# Minibinder substitutions against a trafficking protein particle complex subunit 2-like protein

The target, a trafficking protein particle complex subunit 2-like protein from Agaricomycetes: MAPIRINAVAYISANNHPVLVRSFVDNGNALKYHYIAHTALDVIEERVNEAKHPYLGLLYSIDDVAVYAYTTPLNLKIVLALALADAVVPDIKVHTIFKALHMAYYHAVSNPFLNLDPANPAPLNSPKWKSFTRQLDEICAVVGAGV

The starting minibinder, 81 residues long: SDERLQEFFDEALKSKNPALVIKVKFIYAFAVDDEELLKIVQKEKEKLKETESEDSFDKIWDSDEFRKIFRAFIKALLSEN

Folding the sequences together gives this model.
């Protein structure tokens, strides 16, 4: 599989509050990916009423970034910002990445010592999020290695 | 492949760490969409609170053994497509 470069991942609660926005690029512009997540949310809200599948596909492209989205039955939204590359990324590969991202989140919120209330979520800088962010980093590393 | 995933889970289930076994079962049940196994694993996870502290549980999350298993699982998922 050709390497897939993940620039950022965002998890957005059912109440449309960001649970996590994590950037993997060194430019350090977190505001860019918060903006991308907010813009993606508007498009997600339009498509989710018509969607028959959790994978929403490519929402839009901006600059050198392609933005994809996925929804869950519990209305968690996952946004994936991929670096535009020479090779086209097949939808089935992007869907598989979302399945891994969804599983990591569901596994994390199933931690009996972590109270994740969508209306009052734990702080993102909490040590309780550390295991989840490490799993997220592992997914991005494997995907970027092109296995 | 299903064969490679099964071998992966069989090896991981030999671990003496019950929290690791529970996490691996959870990942497997989620991957194969087995709702009954998910219910069983959730019950096992609730019982784990009776014997593990929060700090002990967090160490399991960051264990090198679990990270290797998780990485291998993600590689298997991506290679099927």
């Amino acid at each position: 599989m050709a390497p897939i470069r993940i620039n950022a991942v965002a998890y957005i609660s059912a109440n449309n509050h960001p649970v996590l926005v994590r950037s993997f690029v060194d430019n350090g512009n977190a505001l860019k990916y918060h903006y991308i997540a907010h813009t993606a949310l508007d498009v997600i809200e339009e498509r989710v009423n018509e969607a028959k599948h959790p994978y929403l596909g490519l929402l839009y492209s901006i600059d050198d970034v392609a933005v994809y989205a996925y929804t869950t039955p519990l209305n968690l939204k996952i946004v994936l910002a991929l670096a535009l590359a020479d090779a086209v990324v097949p939808d089935i590969k992007v869907h598989t990445i979302f399945k891994a991202l969804h599983m990591a989140y569901y596994h994390a919120v199933s931690n009996p010592f972590l109270n994740l209330d969508p209306a009052n979520p734990a702080p993102l800088n909490s040590p309780k999020w550390k295991s989840f962010t490490r799993q997220l980093d592992e997914i991005c590393a494997v995907v970027g290695a092109g296995v | 492949s299903d064969e490679r995933l099964q071998e992966f889970f069989d090896e991981a289930l030999k671990s003496k760490n019950p929290a690791l076994v529970i996490k691996v079962k959870f990942i497997y049940a989620f991957a194969v969409d087995d709702e009954e196994l998910l219910k069983i694993v959730q019950k096992e996870k609730e019982k784990l609170k009776e014997t593990e502290s929060e700090d002990s549980f967090d160490k399991i999350w960051d264990s090198d053994e679990f990270r290797k298993i998780f990485r291998a699982f993600i590689k298997a998922l991506l290679s099927e497509n």

The site spans two helical stretches of the target, I92 to S110 and K128 to V143, along with loop residues N111, P112, F113 and V147. It mixes nonpolar side chains such as M103, I139 and V142 with polar ones such as H107, R134 and E138. The binder faces it with helices 2 to 5.

Every structure and effect on binding described here is computed, and none is measured. Each mutant is compared with the parent sequence, meaning the best design up to that point. Substitutions always refer to the binder.

## F26L

F26, in binder helix 2, rests against the target's Y106 and H107. With leucine there, predicted binding is essentially unchanged, and the parent sequence stays. The mutant cannot be placed on the target with confidence, so leucine's contacts are unknown.

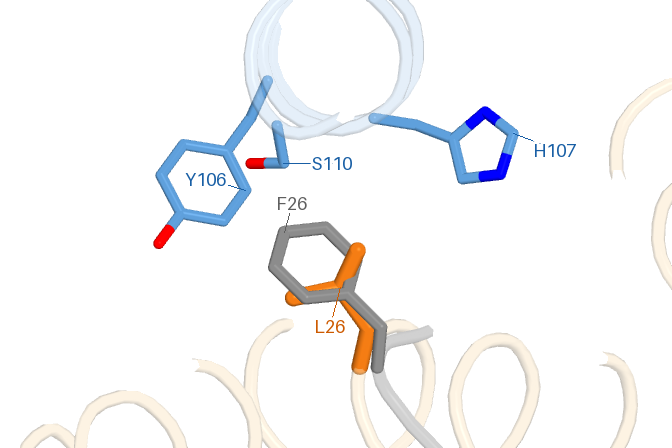
F26L near target Y106, H107 and S110, with the old side chain gray, the new one orange and target residues blue. Only one of the repeated predictions is pictured each time, with dashes for its possible hydrogen bonds; a bond that most other predictions lack is treated as absent in the text.

## K23N and K45Q

K23 in helix 2 lies against target H107, while K45 in helix 3 hydrogen-bonds to target S110, including its backbone. The double mutant is predicted to bind more tightly and becomes the parent sequence.

N23 hydrogen-bonds to H107, and Q45 only grazes H107, S110 and P112. Binder Q42 also gains a hydrogen bond to target Y106. Neutral amides may suit this polar patch better than lysines, though neither substitution can be credited separately.

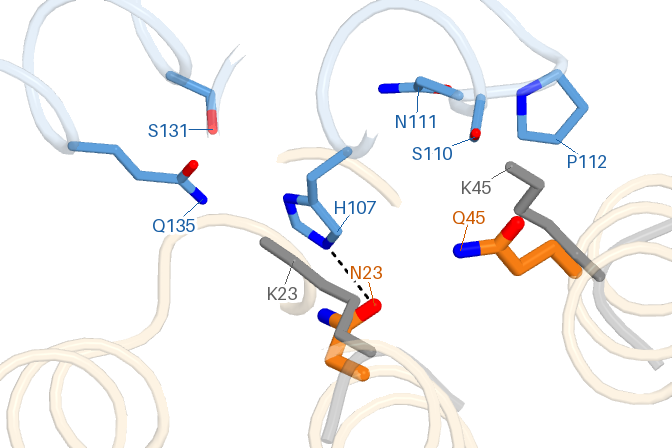
K23N and K45Q with target H107, S110, N111, P112, S131 and Q135.

## N23F and R67E

N23 hydrogen-bonds to target H107, and R67 in helix 5 sits near the like-charged target R134. The predicted effect of the pair is negative, so both are dropped.

F23 lies against H107 but cannot hydrogen-bond to it, and E67 makes little contact with R134, forming no salt bridge despite the charge reversal. Binder N81 also loses a backbone hydrogen bond to target K93. The lost polar contacts may explain the decline.

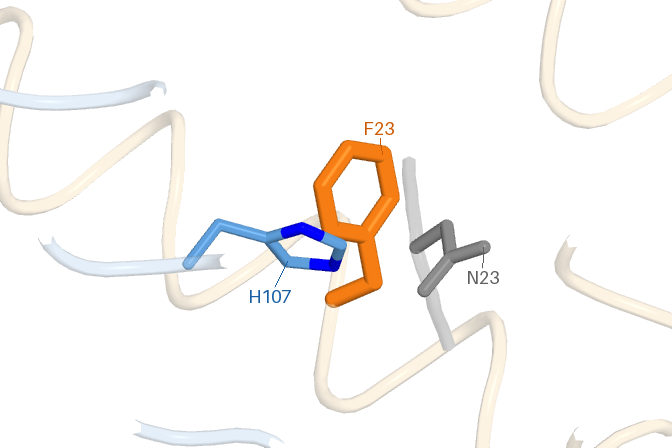
N23F beside target H107.

## K75E

K75 in helix 5 leans on target V142 and V147. Glutamate is predicted to be harmless but is not kept. It touches the same valines, although binder F73 loses contact with target M103. This position probably contributes through the carbon part of its side chain, with charge mattering little.

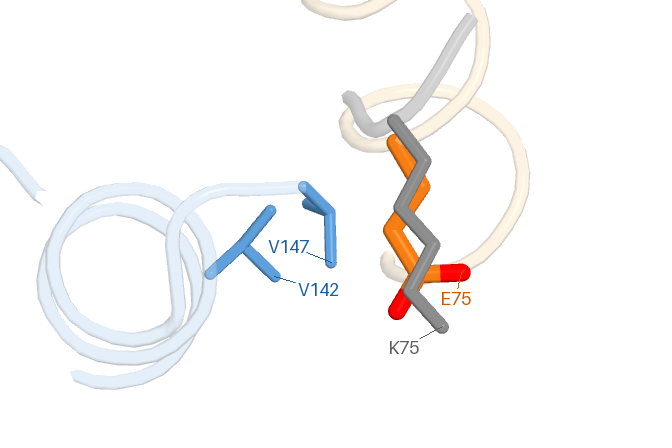
K75E beside target V142 and V147.

## F66L

In the parent sequence, F66 of helix 5 only brushes target Q135. Predicted binding is unchanged with leucine, and F66 stays. L66 brushes target H107 instead, and binder K49 loses its hydrogen bond to the backbone of target P112. Neither side chain makes much contact, which may explain the tolerance.

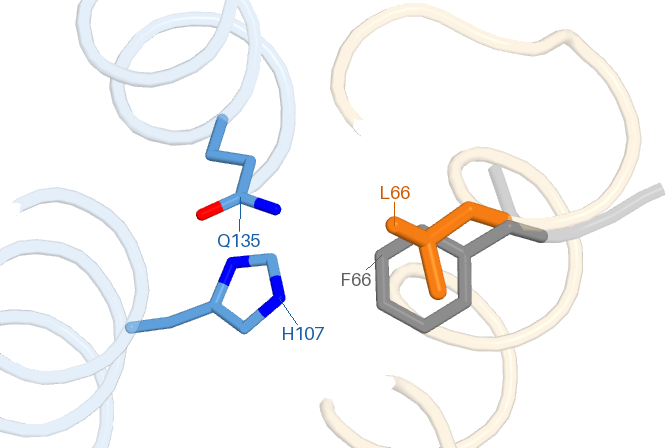
F66L with target H107 and Q135.

## F26W

This mutant enlarges F26, which contacts target Y106 and H107. The substitution is predicted to be harmless, with no gain that would replace the parent sequence.

W26 additionally reaches target M103 and S110, and binder W61 shifts from target H107 to R134. However, binder Q42 loses its hydrogen bond to target Y106, and binder F30 leaves target H102. The larger ring seems to gain contacts at its neighbors' expense.

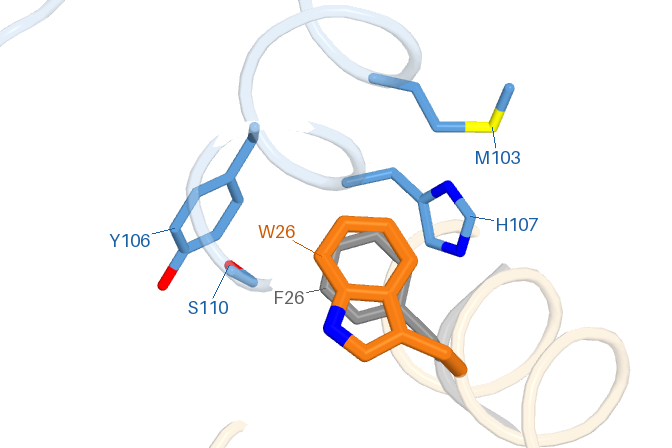
F26W with target M103, Y106, H107 and S110.

## N23H and E54V

N23 is hydrogen-bonded to target H107, and E54 in helix 4 touches target F113. Together the substitutions are predicted to be harmful and are discarded.

H23 still hydrogen-bonds to H107, and V54 still meets F113. Binder R67 even gains a salt bridge to target E138, though binder N81 loses its bond to target K93. The contacts offer no clear cause. Removing an acid near target K128, its partner in the starting design, is one possibility.

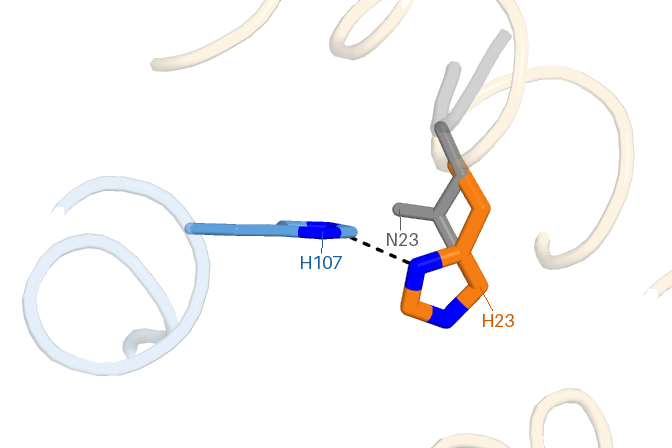
N23H beside target H107.

## R71K and I74D

In helix 5, R71 forms a salt bridge with target E138 and touches V142, while I74 nestles against target I139 and V142. Predicted binding is sharply reduced, and the parent sequence stands.

The mutant has no reliable modelled position on the target. Lysine preserves the charge at 71, so the likelier cause is aspartate facing a nonpolar patch, where shedding its water would be costly. The pairing leaves this unproven.

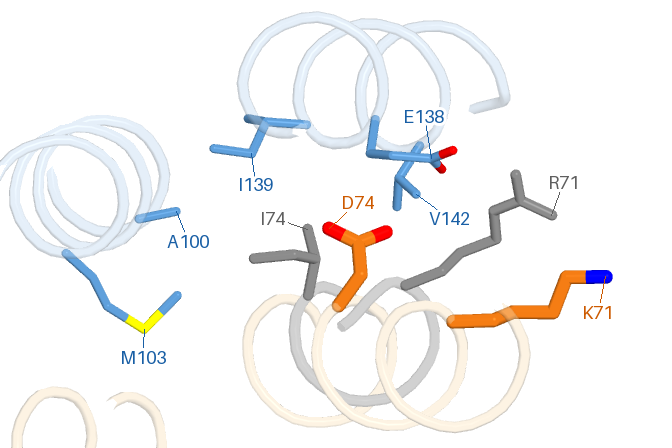
I74D and R71K, overlaid on the parent's pose, with target A100, M103, E138, I139 and V142.

## K49V

K49 in helix 3 lies across target P112 and F113 and hydrogen-bonds to the P112 backbone. Valine has a neutral predicted effect and is not adopted. It retains both nonpolar contacts without the hydrogen bond, and binder N81 loses its bond to target K93. Covering this loop probably matters more than bonding to its backbone.

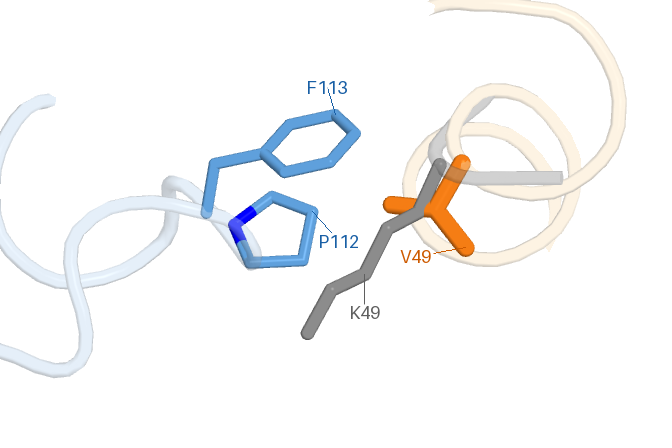
K49V beside target P112 and F113.

## F73V and I74K

These helix 5 neighbors both meet nonpolar target residues: F73 contacts M103, and I74 contacts I139 and V142. The mutant is predicted to bind far more weakly, and neither substitution is retained.

Its placement is too uncertain to assign contacts. Both charges tried at 74 now accompany large losses, suggesting that the position needs a hydrophobic side chain, although removing the ring at 73 could also contribute.

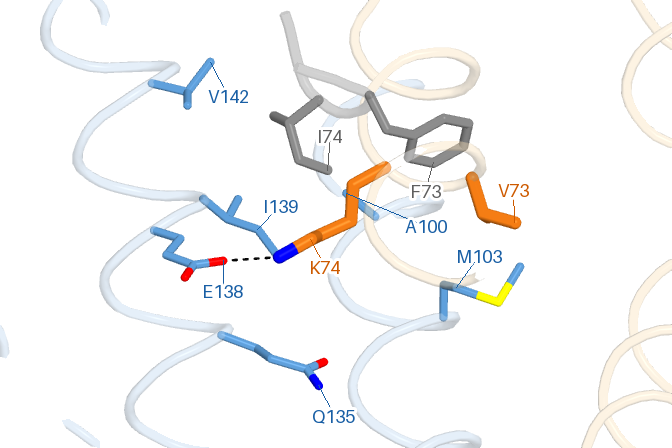
I74K and F73V with target A100, M103, Q135, E138, I139 and V142.

## F57Y

F57 in helix 4 sits against the target loop of N111, P112 and F113. Adding a hydroxyl is predicted to be helpful, and Y57 enters the parent sequence.

Tyrosine touches the same residues, while binder R67 gains a salt bridge to target E138. That bridge also appears in the N23H and E54V mutant, so the contacts do not fully explain the gain. A ring with a polar tip may suit this partly polar loop.

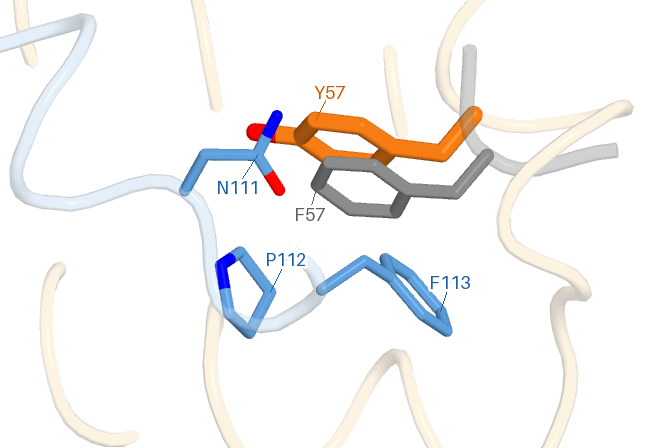
F57Y against target N111, P112 and F113.

## Y57W

Tryptophan replaces the new Y57, which covers target N111, P112 and F113. Predicted binding is reduced, so tyrosine remains.

W57 contacts the same loop. Elsewhere, binder K75 gains contact with target V147 and binder R67 moves away from target R134, neither of which looks unfavorable. The bulkier indole may simply fit less well.

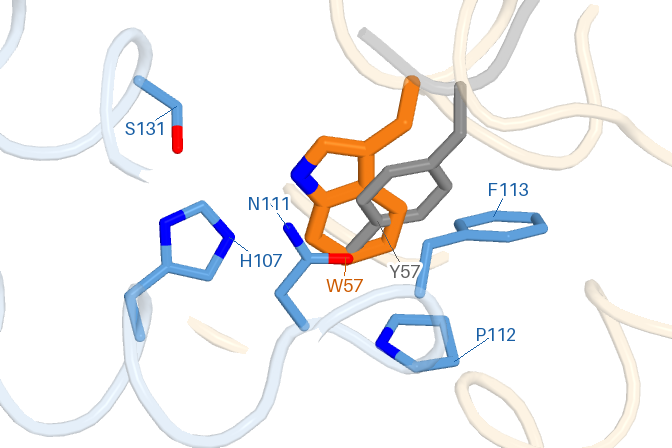
Y57W with target H107, N111, P112, F113 and S131.

## I27A

I27 in helix 2 contacts target M103. Trimming it to alanine leaves predicted binding unchanged, and the parent sequence keeps isoleucine. A27 scarcely reaches M103, while binder F26 and L78 lose contact with target S110 and V143, respectively. Isoleucine apparently contributes little here.

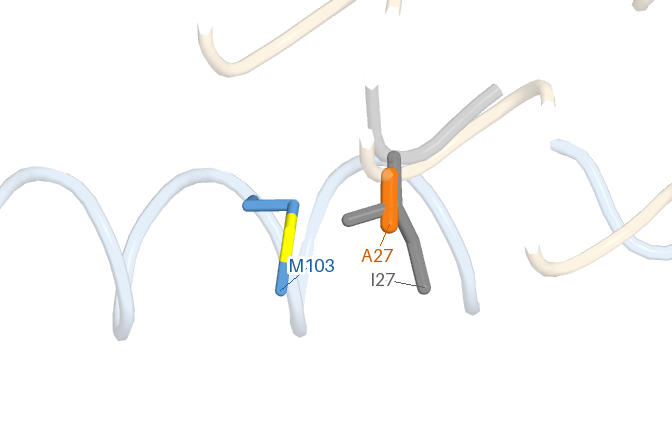
I27A beside target M103.

## I74W

Here I74, seated on target I139 and V142, becomes tryptophan. This is predicted to be harmless, though it is not carried forward.

W74 lies against target K99, A100 and M103 instead. Binder F26 gains contact with M103 as binder F73 loses it. Along with the aspartate and lysine mutants, this suggests that nonpolar character matters more at 74 than exact shape.

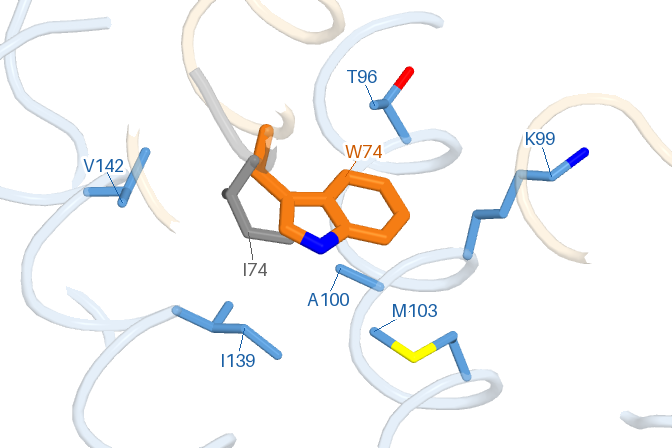
I74W with target T96, K99, A100, M103, I139 and V142.

## I27F

I27, whose only target partner is M103, now becomes phenylalanine. Predicted binding is improved, and the mutant takes over as the parent sequence.

F27 keeps M103 and extends to target H107 and Q135. The ring probably fills space between the two target helices that neither isoleucine nor alanine can reach.

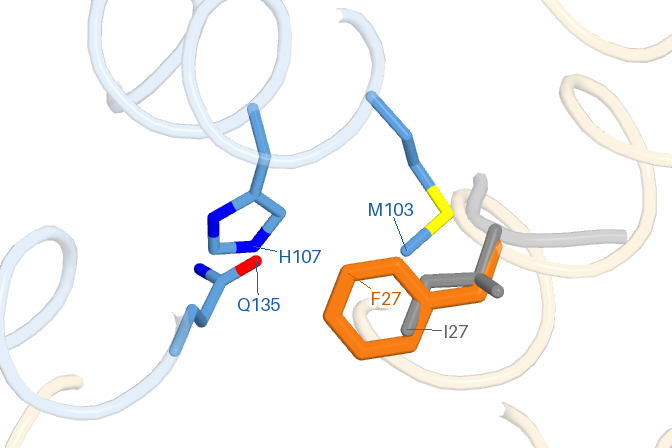
F27, from the I27F substitution, with target M103, H107 and Q135.

## N23R and L78K

N23 hydrogen-bonds to target H107, and L78 in helix 5 is tucked against target T96, I97 and V147. The predicted effect is strongly negative, and both substitutions are discarded.

R23 hardly meets H107, and K78 retains only V147. Losing a hydrogen bond and putting a charge on a largely nonpolar surface could each be costly, and their shares cannot be separated.

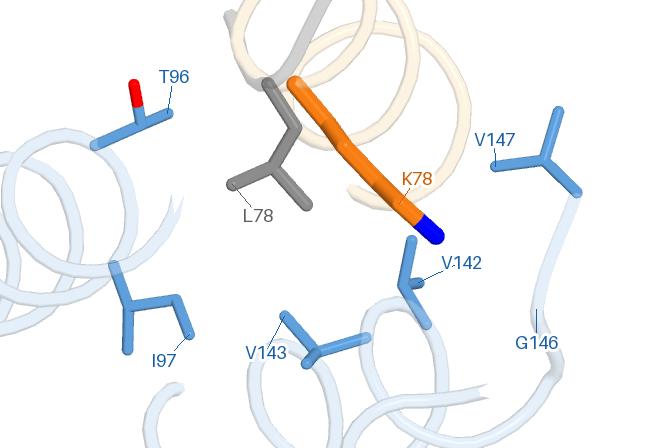
L78K with target T96, I97, V142, V143, G146 and V147.

## F26L and E52Y

F26 now contacts target Y106, H107 and S110, while E52, in the loop after helix 3, just skims target F113. This mutant is predicted to bind more tightly, and both substitutions are kept.

L26 retains Y106 and H107, and Y52 settles against F113. Binder Q45 gains a hydrogen bond to target S110, and binder D58 gains one to target N111 plus a salt bridge to K128. Some contacts disappear, including that of binder F27 with target Q135. Since F26L alone is neutral in the starting design, the new aromatic contact is the likelier source of the gain, but E52Y is never tested alone.

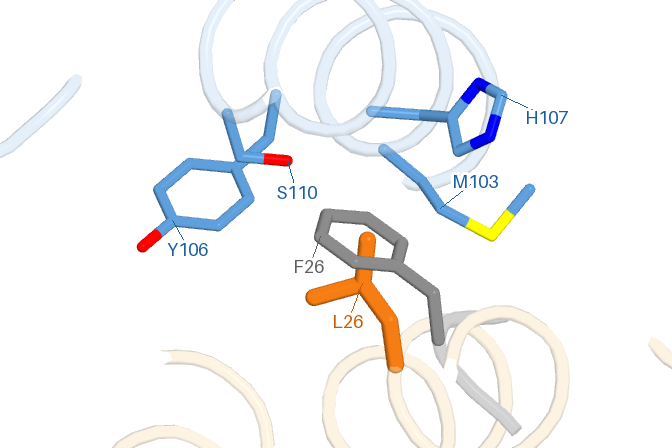
F26L with target M103, Y106, H107 and S110.

## The resulting design

The best design overall: SDERLQEFFDEALKSKNPALVINVKLFYAFAVDDEELLKIVQKEQEKLKETYSEDSYDKIWDSDEFRKIFRAFIKALLSEN

It carries K23N, F26L, I27F, K45Q, E52Y and F57Y. Its interface is modelled with confidence, and it is predicted to bind far more tightly than the starting design.

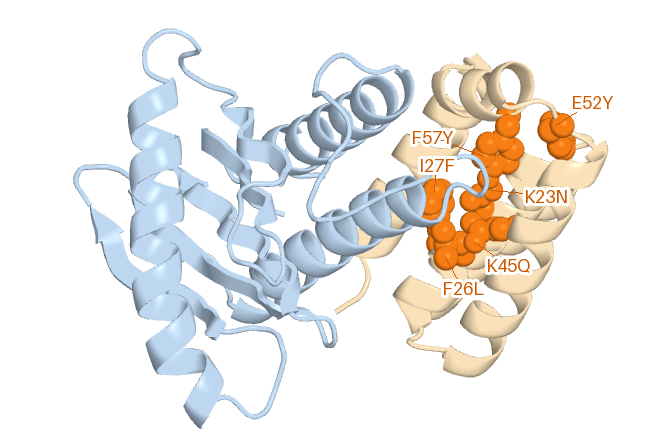
The final complex, with the target pale blue, the binder pale orange and side chains that differ from the start as orange spheres.

## What the predictions favor

The predictions favor hydrophobic cover for the target's helices. Binder F27, F30, F70 and F73 surround target M103, while binder I74 and L78 cover target T96, I139, V142 and V143. Position 27 does best with an aromatic ring, and 74 tolerates tryptophan. Charges at 74 and 78 are best avoided, although each large predicted loss involves a second substitution.

At the target's N111 to F113 loop, the predictions favor tyrosine at binder 57 over phenylalanine or tryptophan and, less certainly, tyrosine at 52.

Around these patches, the favored design places neutral amides N23, Q42 and Q45 against target H107, Y106 and S110. Every double mutant replacing N23 is predicted to bind more weakly. Binder E54 and D58 pair with target K128, binder D62 with target R134, and binder R71 with target E138. Binder positions 26, 49, 66 and 75 are more forgiving, with little predicted effect from the single substitutions tried.